# Side-chain replacements in a minibinder against a dATP/dGTP diphosphohydrolase domain

An arginine stands out on a helix of the target, with acidic binder side chains gathered around it. The target is a dATP/dGTP diphosphohydrolase N-terminal domain-containing protein from Selenomonadaceae, and the binder is an 81-residue helical miniprotein. All structures and binding effects here are model predictions, not experimental findings.

Target sequence: MDEKKNQEFPQDSENNEYRYISAAWLDEIAVGLTAGAVKHPGETWRTIPTDEHLARAMRHINLYRKGDRSEPHLINASMRMMMAFCTSRNEYGEGD

Starting binder sequence: SLDKYSLDELREMLNDAMDDQMNVGHKYMAKRSGGGSSAAALYAAESSSESLSEIEEQLAEAAANHKRVAAAYKKKLREQQ

Modelled complex:
């Protein structure tokens, strides 16, 4: 009867996936979302096509690789990837 | 007025306004923190000459512009349904 307890208490798979995500990175994303308009424009980024978010993320990655440090490109690319993920789920309907 | 722009033009303007507001937001936080606490410290030098008050004005302007462009985009979207 220990098989169920092993499944509830996985020895090699814990419920701590968040501990592997950089807290500093999450803070920076939260800063951008807070400043960016989560408050009022009704999250209009949800109406922008997935490919446009992807294109902007790629632009930021390229600028960072070229040495441009005038903007927080890694964070902005991260935020655009989050937005692309959200819009891609809507476009595919997720079995709705 | 923004009514003369196409839906595609307004969408591109919305993308630009979003990036601008995010950039100013990060500059604000870097200035507030003194550049010592996180990845924001990597960008503190870009804003070192501006006062916190000047950056707050930039943030208000970016937010107002984003709101104005978003409203125009939503209006154009309804007109072309």
């Amino acid at each position: 009867m220990d098989e169920k307890k092993n499944q509830e208490f996985p020895q090699d798979s814990e419920n701590n996936e968040y501990r592997y995500i950089s807290a500093a990175w999450l803070d920076e994303i939260a800063v951008g979302l807070t400043a960016g308009a989560v408050k009022h424009p009704g999250e209009t980024w949800r109406t922008i096509p997935t490919d446009e978010h992807l294109a902007r993320a790629m632009r930021h990655i390229n600028l960072y690789r070229k040495g441009d440090r005038s903007e927080p490109h890694l964070i902005n690319a991260s935020m655009r990837m989050m937005m692309a993920f959200c819009t891609s789920r809507n476009e595919y309907g997720e079995g709705d | 007025s923004l009514d003369k722009y196409s839906l595609d033009e307004l969408r591109e303007m919305l993308n630009d306004a979003m990036d601008d507001q995010m950039n100013v937001g990060h500059k604000y936080m870097a200035k507030r923190s003194g550049g010592g606490s996180s990845a924001a410290a990597l960008y503190a030098a870009e804003s070192s000459s501006e006062s916190l008050s000047e950056i707050e004005e930039q943030l208000a302007e970016a937010a107002a512009n984003h709101k104005r462009v978003a409203a125009a985009y939503k209006k154009k979207l309804r007109e072309q349904q």

That arginine is the target's Arg56, which forms salt bridges with the binder's Glu12, Asp16 and Asp19. The binder's first helix supplies most of the starting interface, running from the target's Glu52 and Arg80, past its Met79 and Met83, to its Val31 and Pro72. Each variant is made from the best design so far and compared with it.

## D16N and Q21E

The binder's Asp16 pairs with the target's Arg56, while its Gln21 lies against the target's Ala35 and Gly36, hydrogen bonding to the Ala35 backbone. This variant is predicted to bind about as well as the starting design.

Asn16 keeps a hydrogen bond to the arginine, and Glu21 bonds to the target's His40 instead. The new polar contacts may make up for the old. Neither replacement is kept.

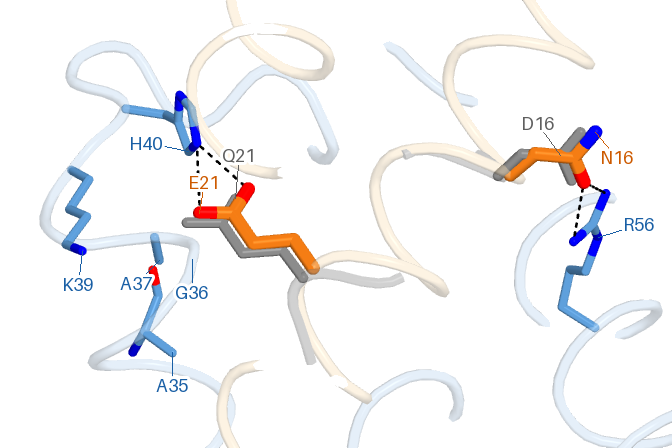
D16N and Q21E near the target's Arg56, Ala35 and His40, with old side chains gray, new ones orange and target residues blue. The close-ups each come from a single predicted structure, whose polar contacts are dashed; the discussion ignores those that don't recur across predictions.

## E46G and Y73R

The binder's Glu46, in helix 2, grazes the target's Arg69 and Ser70, and its Tyr73, in helix 3, grazes the target's Thr47. The predicted verdict is a severely impaired binder.

No reliable complex emerges, which such light contacts do not explain. Glycine may weaken the helix, or the aromatic ring may matter structurally. Both replacements are dropped.

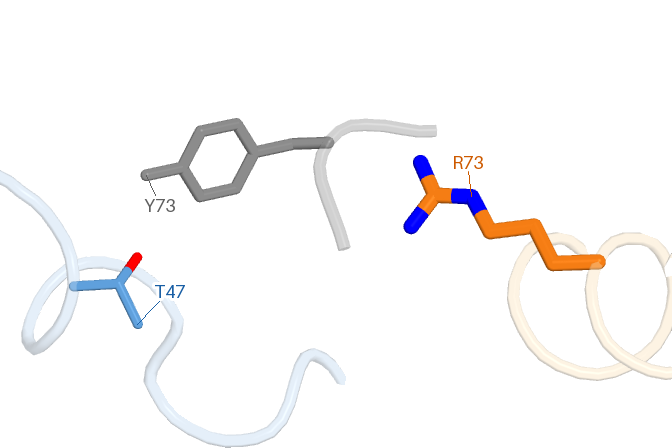
Y73R beside the target's Thr47, with the variant laid onto the earlier pose.

## K67R

The binder's Lys67, in helix 3, rests against the target's His40. With K67R, predicted affinity stays about where it was.

Arginine touches the same histidine, so either long, basic side chain seems to serve. Lys67 stays.

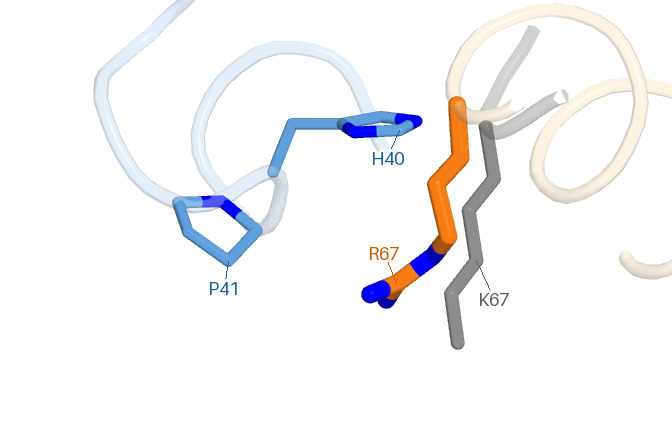
K67R beside the target's His40 and Pro41.

## R11F, Q21L and Y73D

The binder's Arg11 forms a salt bridge with the target's Glu52 and touches its Pro49. The binder's Gln21 bonds to the target's Ala35 backbone, and Tyr73 brushes the target's Thr47. The short version: likely much worse binding.

The model cannot place this variant with confidence. Phenylalanine and leucine cannot make the old polar links, and aspartate puts a charge where a ring was, but the blame cannot be divided. None is kept.

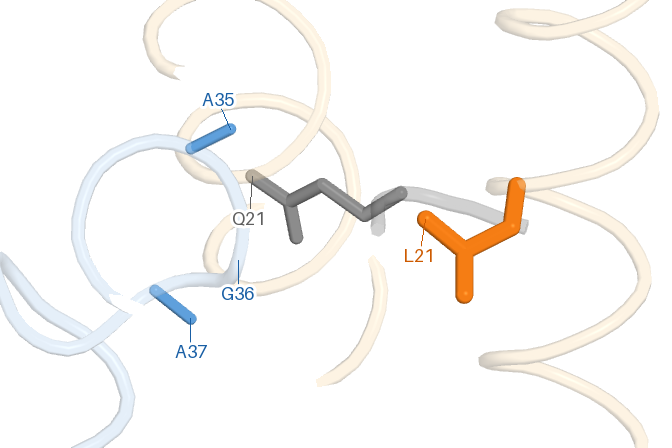
Q21L near the target's Ala35, Gly36 and Ala37, with the variant laid onto the earlier pose.

## M29I

The binder's Met29, late in helix 1, leans on the target's Val31. With M29I, the binder is predicted to perform much like the best design so far.

Isoleucine covers the same valine, suggesting that either hydrophobic shape suffices. Met29 stays.

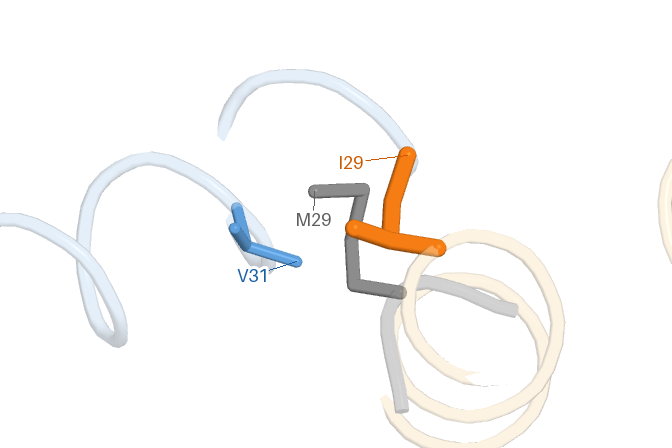
M29I beside the target's Val31.

## N15Q

The binder's Asn15, in helix 1, hydrogen bonds to the target's Glu52 and Arg80 and lies against its Arg56. The N15Q interface is predicted to bind better.

Glutamine keeps those bonds and adds packing against the target's Ile48 and Arg80. Its extra methylene probably fills space while the amide still reaches its charged partners. This becomes the best design so far.

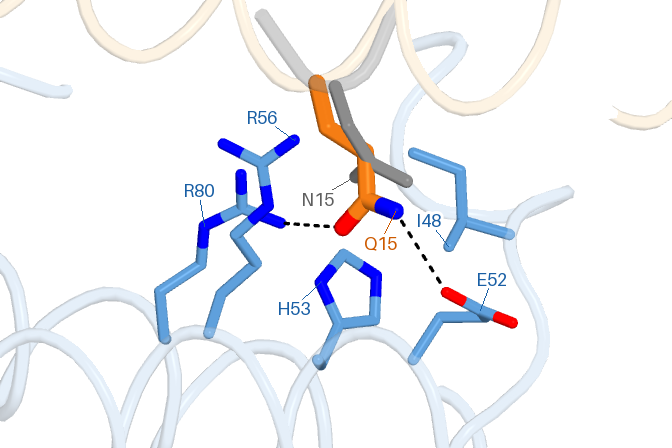
N15Q among the target's Ile48, Glu52, Arg56 and Arg80.

## Q15T and Y73H

The binder's Gln15 links the target's Glu52 and Arg80, and its Tyr73 now hydrogen bonds to the backbone of the target's Thr47. The computed verdict is an impaired binder.

Thr15 loses the side-chain hydrogen bonds and the contact with the target's Ile48, while His73 only skims the target's Thr47. Both are shorter than the residues they replace, and either could contribute. Neither is kept.

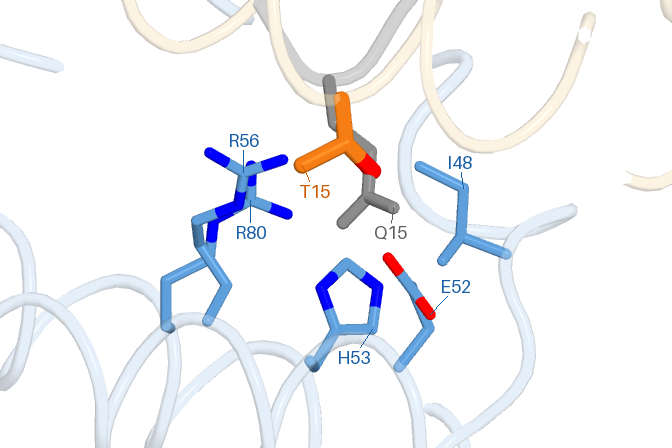
Q15T among the target's Ile48, Glu52, Arg56 and Arg80.

## D16Y

The binder's Asp16 is one of the acids paired with the target's Arg56. With D16Y, predicted affinity falls sharply.

No dependable binding arrangement is found. Neutral asparagine was tolerated here alongside Q21E, so the ring's bulk is a likelier cause than lost charge alone. Asp16 stays.

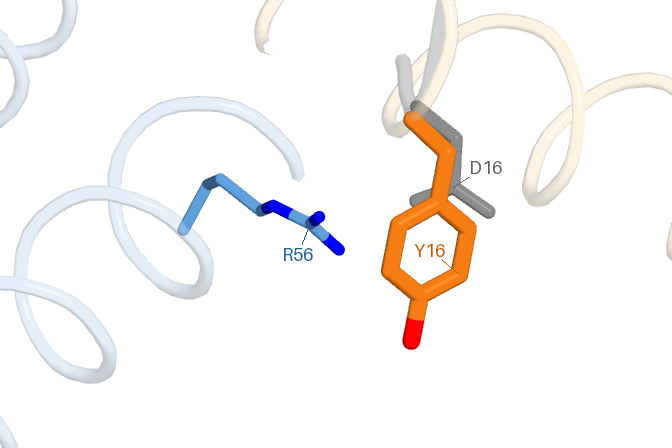
D16Y beside the target's Arg56.

## E12Y and Q15I

The binder's Glu12 pairs with the target's Arg56 but sits near the like-charged Glu52 of the target. The binder's Gln15 bonds to that glutamate and to the target's Arg80. In brief: likely worse binding.

Tyr12 hardly reaches the arginine. Ile15 still meets the target's Ile48 and Arg56, but its side chain cannot hydrogen bond. Hydrophobic contact seems a poor substitute for polar links here, and both replacements are dropped.

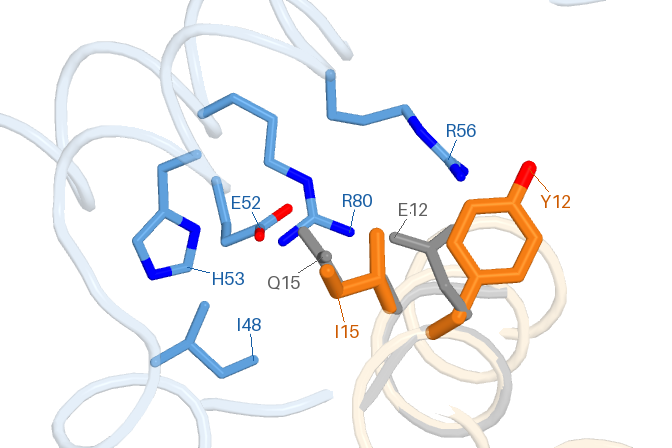
E12Y and Q15I near the target's Ile48, Glu52, Arg56 and Arg80.

## Q15F, N23L and Y73L

The binder's Gln15 bonds to the target's Glu52 and Arg80, its Asn23 to the target's Glu71 and Asn76, and its Tyr73 to the target's Thr47 backbone. This variant is predicted to fall far short of the best design so far.

Its placement on the target is uncertain. Each replacement removes a hydrogen-bonding group, so none can be singled out. The N15Q design stands.

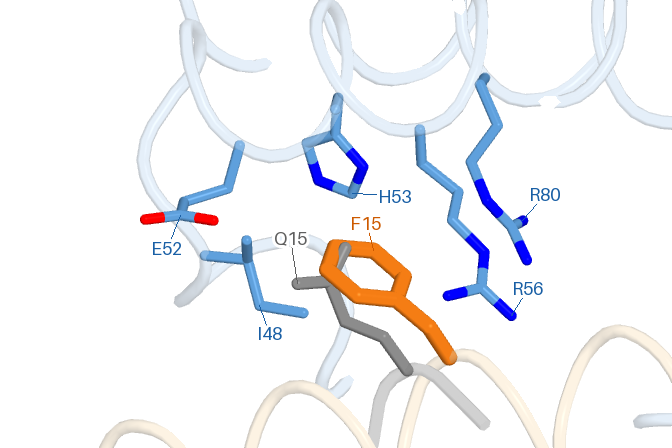
Q15F among the target's Ile48, Glu52, Arg56 and Arg80.

## M29I and Y73K

The binder's Met29 covers the target's Val31, and its Tyr73 bonds to the target's Thr47 backbone. The variant's interface is predicted to bind far worse.

No convincing complex forms in the model. M29I alone made little difference on the starting design, so suspicion falls on the flexible, charged lysine replacing a rigid ring. Neither is kept.

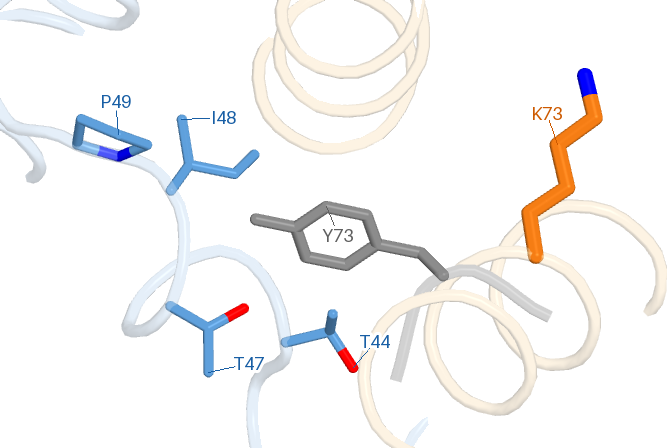
Y73K near the target's Thr44, Thr47 and Ile48, with the variant laid onto the earlier pose.

## Y73S

Here only the binder's Tyr73, bonded to the target's Thr47 backbone, changes. The predicted verdict is a greatly impaired binder.

The model again finds no trustworthy placement, this time with the position isolated. Serine keeps a hydroxyl but lacks the ring's reach and bulk, which probably position the bond and may support the binder's fold. Tyr73 stays.

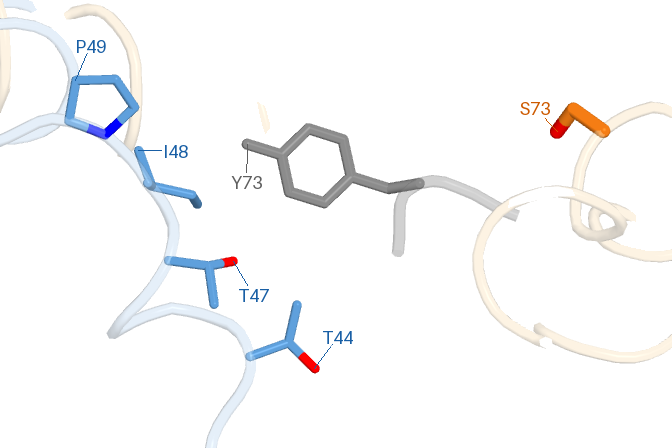
Y73S near the target's Thr44, Thr47 and Ile48, with the variant laid onto the earlier pose.

## E12Q

The binder's Glu12 is attracted by the target's Arg56 and lies close to the target's acidic Glu52. With E12Q, computed affinity is about level.

Gln12 hydrogen bonds to both residues. Relief from repulsion may balance the lost salt bridge. Glu12 stays.

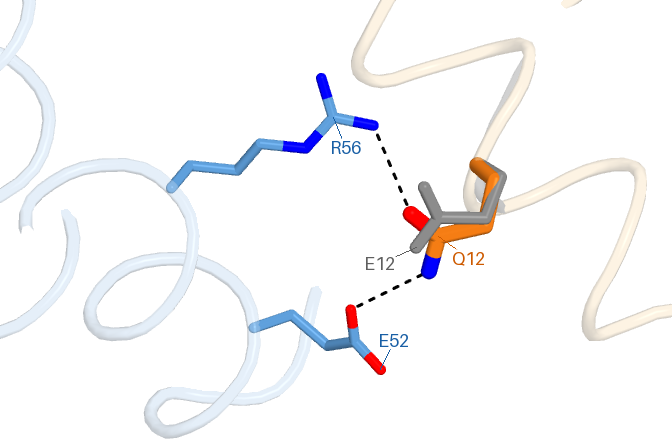
E12Q beside the target's Glu52 and Arg56.

## R11E, Q15K and M18F

The binder's Arg11 lies against the target's Pro49 and Glu52, its Gln15 links the target's Glu52 and Arg80, and its Met18 nestles against the target's Trp45 and Met83. The short version: likely far weaker binding.

The complex cannot be modelled reliably. Glu11 could repel the target's glutamate, Lys15 could repel its arginines, and Phe18 could crowd a space suited to flexible methionine. These possibilities are not separated, and all three replacements are dropped.

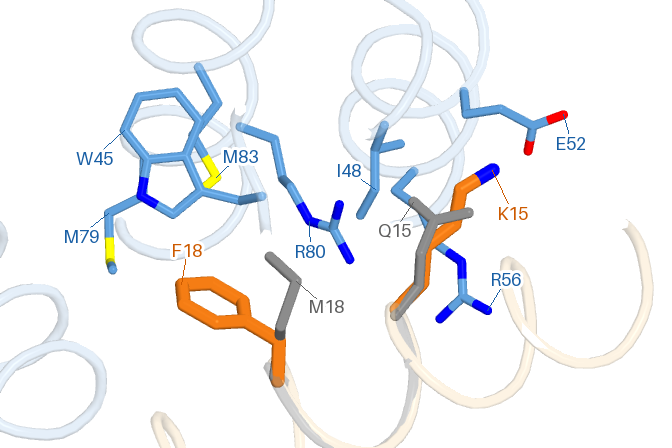
Q15K and M18F near the target's Trp45, Glu52, Arg80 and Met83, with the variant laid onto the earlier pose.

## Q15T

The binder's Gln15, which touches the target's Ile48 and bonds to its Glu52 and Arg80, now changes alone. The variant is predicted to underperform the best design so far by a wide margin.

Thr15 retains contact with the target's Arg56 and a backbone hydrogen bond with its Arg80, but seems too short to bridge the charged partners. The contacts do not explain why the loss was milder alongside Y73H. Gln15 stays.

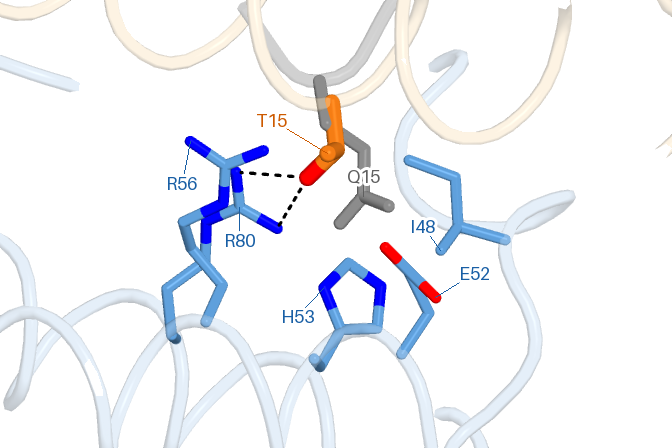
Q15T among the target's Ile48, Glu52, Arg56 and Arg80.

## H26F and L42V

The binder's His26, in helix 1, hydrogen bonds to the target's Glu28 and touches its Val31 and Pro72. The binder's Leu42, in helix 2, just reaches the target's Arg69. For this variant, the modelled interface binds better.

Phe26 sits against the target's Val31, Gly32, Pro72 and Ile75, a nonpolar patch that plausibly suits a phenyl ring. Val42 settles against the target's Ser70, Glu71 and Pro72, and the binder's Ser38 and Ala39 take up hydrogen bonding to the target's Glu28. The replacements share the credit and join N15Q in the best design so far.

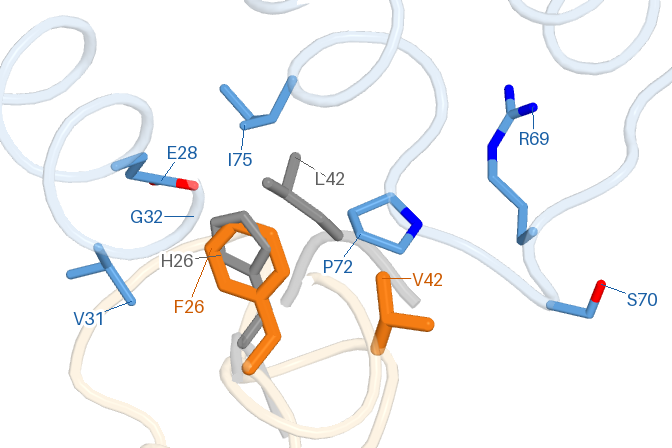
H26F and L42V near the target's Glu28, Val31, Ser70, Pro72 and Ile75.

## Y28L, A45D and K74E

The binder's Tyr28 and Ala45 have no lasting contact with the target, while its Lys74, in helix 3, hydrogen bonds to the target's Thr44. The predicted verdict is an improved binder.

Leu28 and Asp45 also make no steady contact, and Glu74 only brushes the target's Thr47. The binder's His66 now bonds to the target's Thr44, but it also did so in variants that brought no gain, so the contacts leave this result unexplained. All three replacements are carried forward.

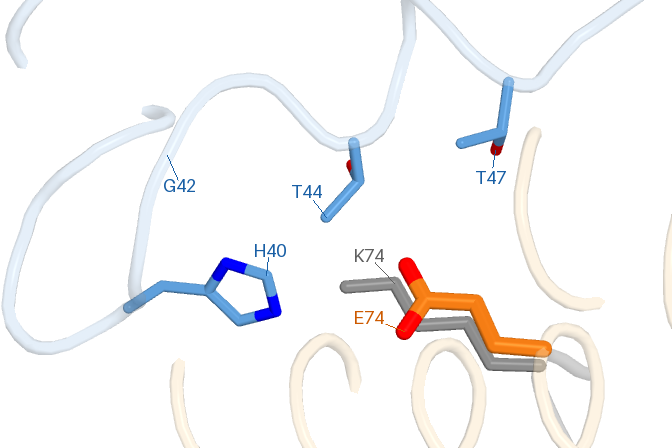
K74E near the target's His40, Thr44 and Thr47.

## E12D, Y43M and E57Q

The binder's Glu12 pairs with the target's Arg56, its Tyr43 rests on the target's Pro72, and its Glu57 has no steady partner on the target. With these replacements, predicted affinity falls.

Asp12 and Met43 keep the old contacts, and Gln57 gains none. The binder's Asp19 loses its salt bridge to the target's Arg56, which may contribute, though no single replacement can be blamed. None is kept.

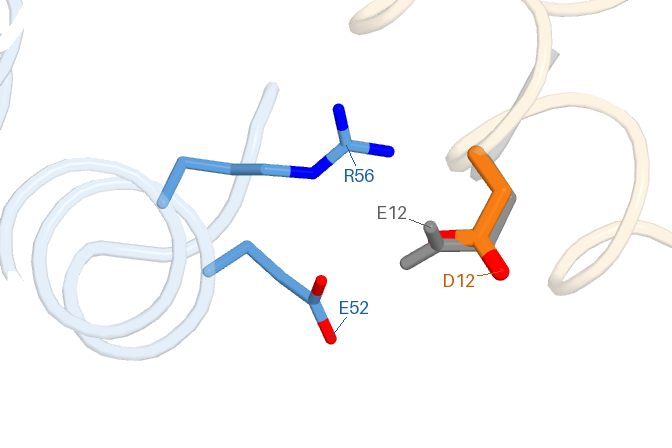
E12D beside the target's Glu52 and Arg56.

## A63I

The binder's Ala63, in helix 3, lightly touches the target's loop at Val38, Lys39 and His40. In brief: likely worse binding.

Ile63 makes no stable contact despite its size, and the binder's Gln21 loses a hydrogen bond to the target's Val38 backbone. The branched side chain may nudge the loop away. Ala63 stays.

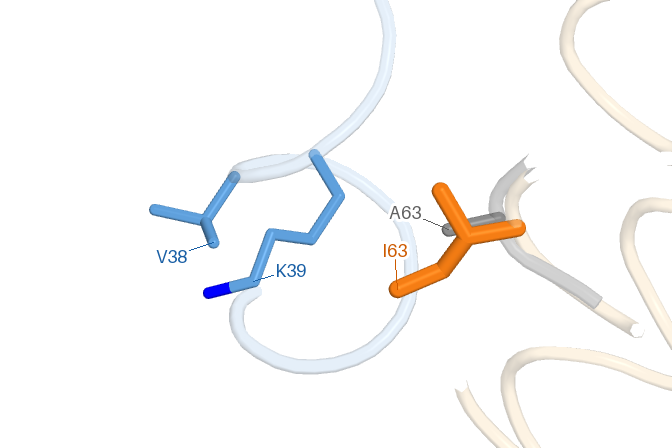
A63I beside the target's Val38 and Lys39.

## The resulting design

The best design overall carries N15Q, H26F, Y28L, L42V, A45D and K74E. It is predicted to bind far better than the starting design, with a confidently modelled interface.

Final binder sequence: SLDKYSLDELREMLQDAMDDQMNVGFKLMAKRSGGGSSAAAVYADESSSESLSEIEEQLAEAAANHKRVAAAYEKKLREQQ

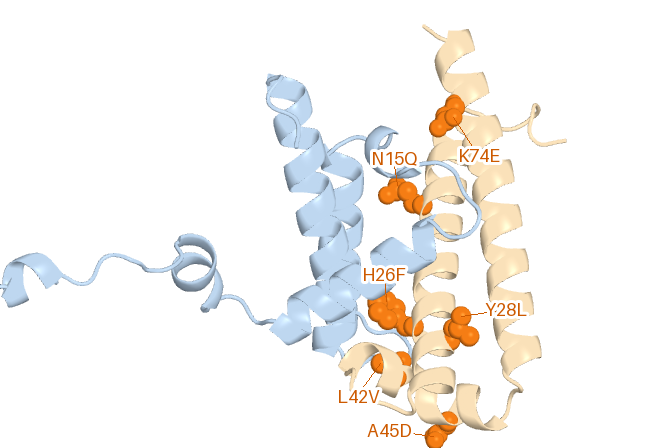
The whole final complex, with the target pale blue, the binder pale orange and side chains that differ from the start as orange spheres.

## What this target wants from a binder

Around the target's Glu52, Arg56 and Arg80, the predictions favor polar binder side chains of the right length. Glutamine does best of those tried at position 15, with acids at 12, 16 and 19 around it, although amides appear tolerable at 12 and 16.

Further along, the favored design presents Met18 and Met22 to the target's surface of Trp45, Met79 and Met83, and Phe26 with Val42 to the region around the target's Pro72. The binder's Gln21 and Asn23 supply flanking hydrogen bonds, though neither is tested alone. In helix 3, the predictions favor Tyr73 reaching the target's Thr47 backbone and a small residue at binder position 63. Binder positions 29 and 67 accept the conservative replacements tried.

The predictions argue against threonine at binder position 15, tyrosine at 16, isoleucine at 63 and giving up Tyr73. Hydrophobic or basic residues at 15 also fare poorly, though they are seen only in combination with other replacements.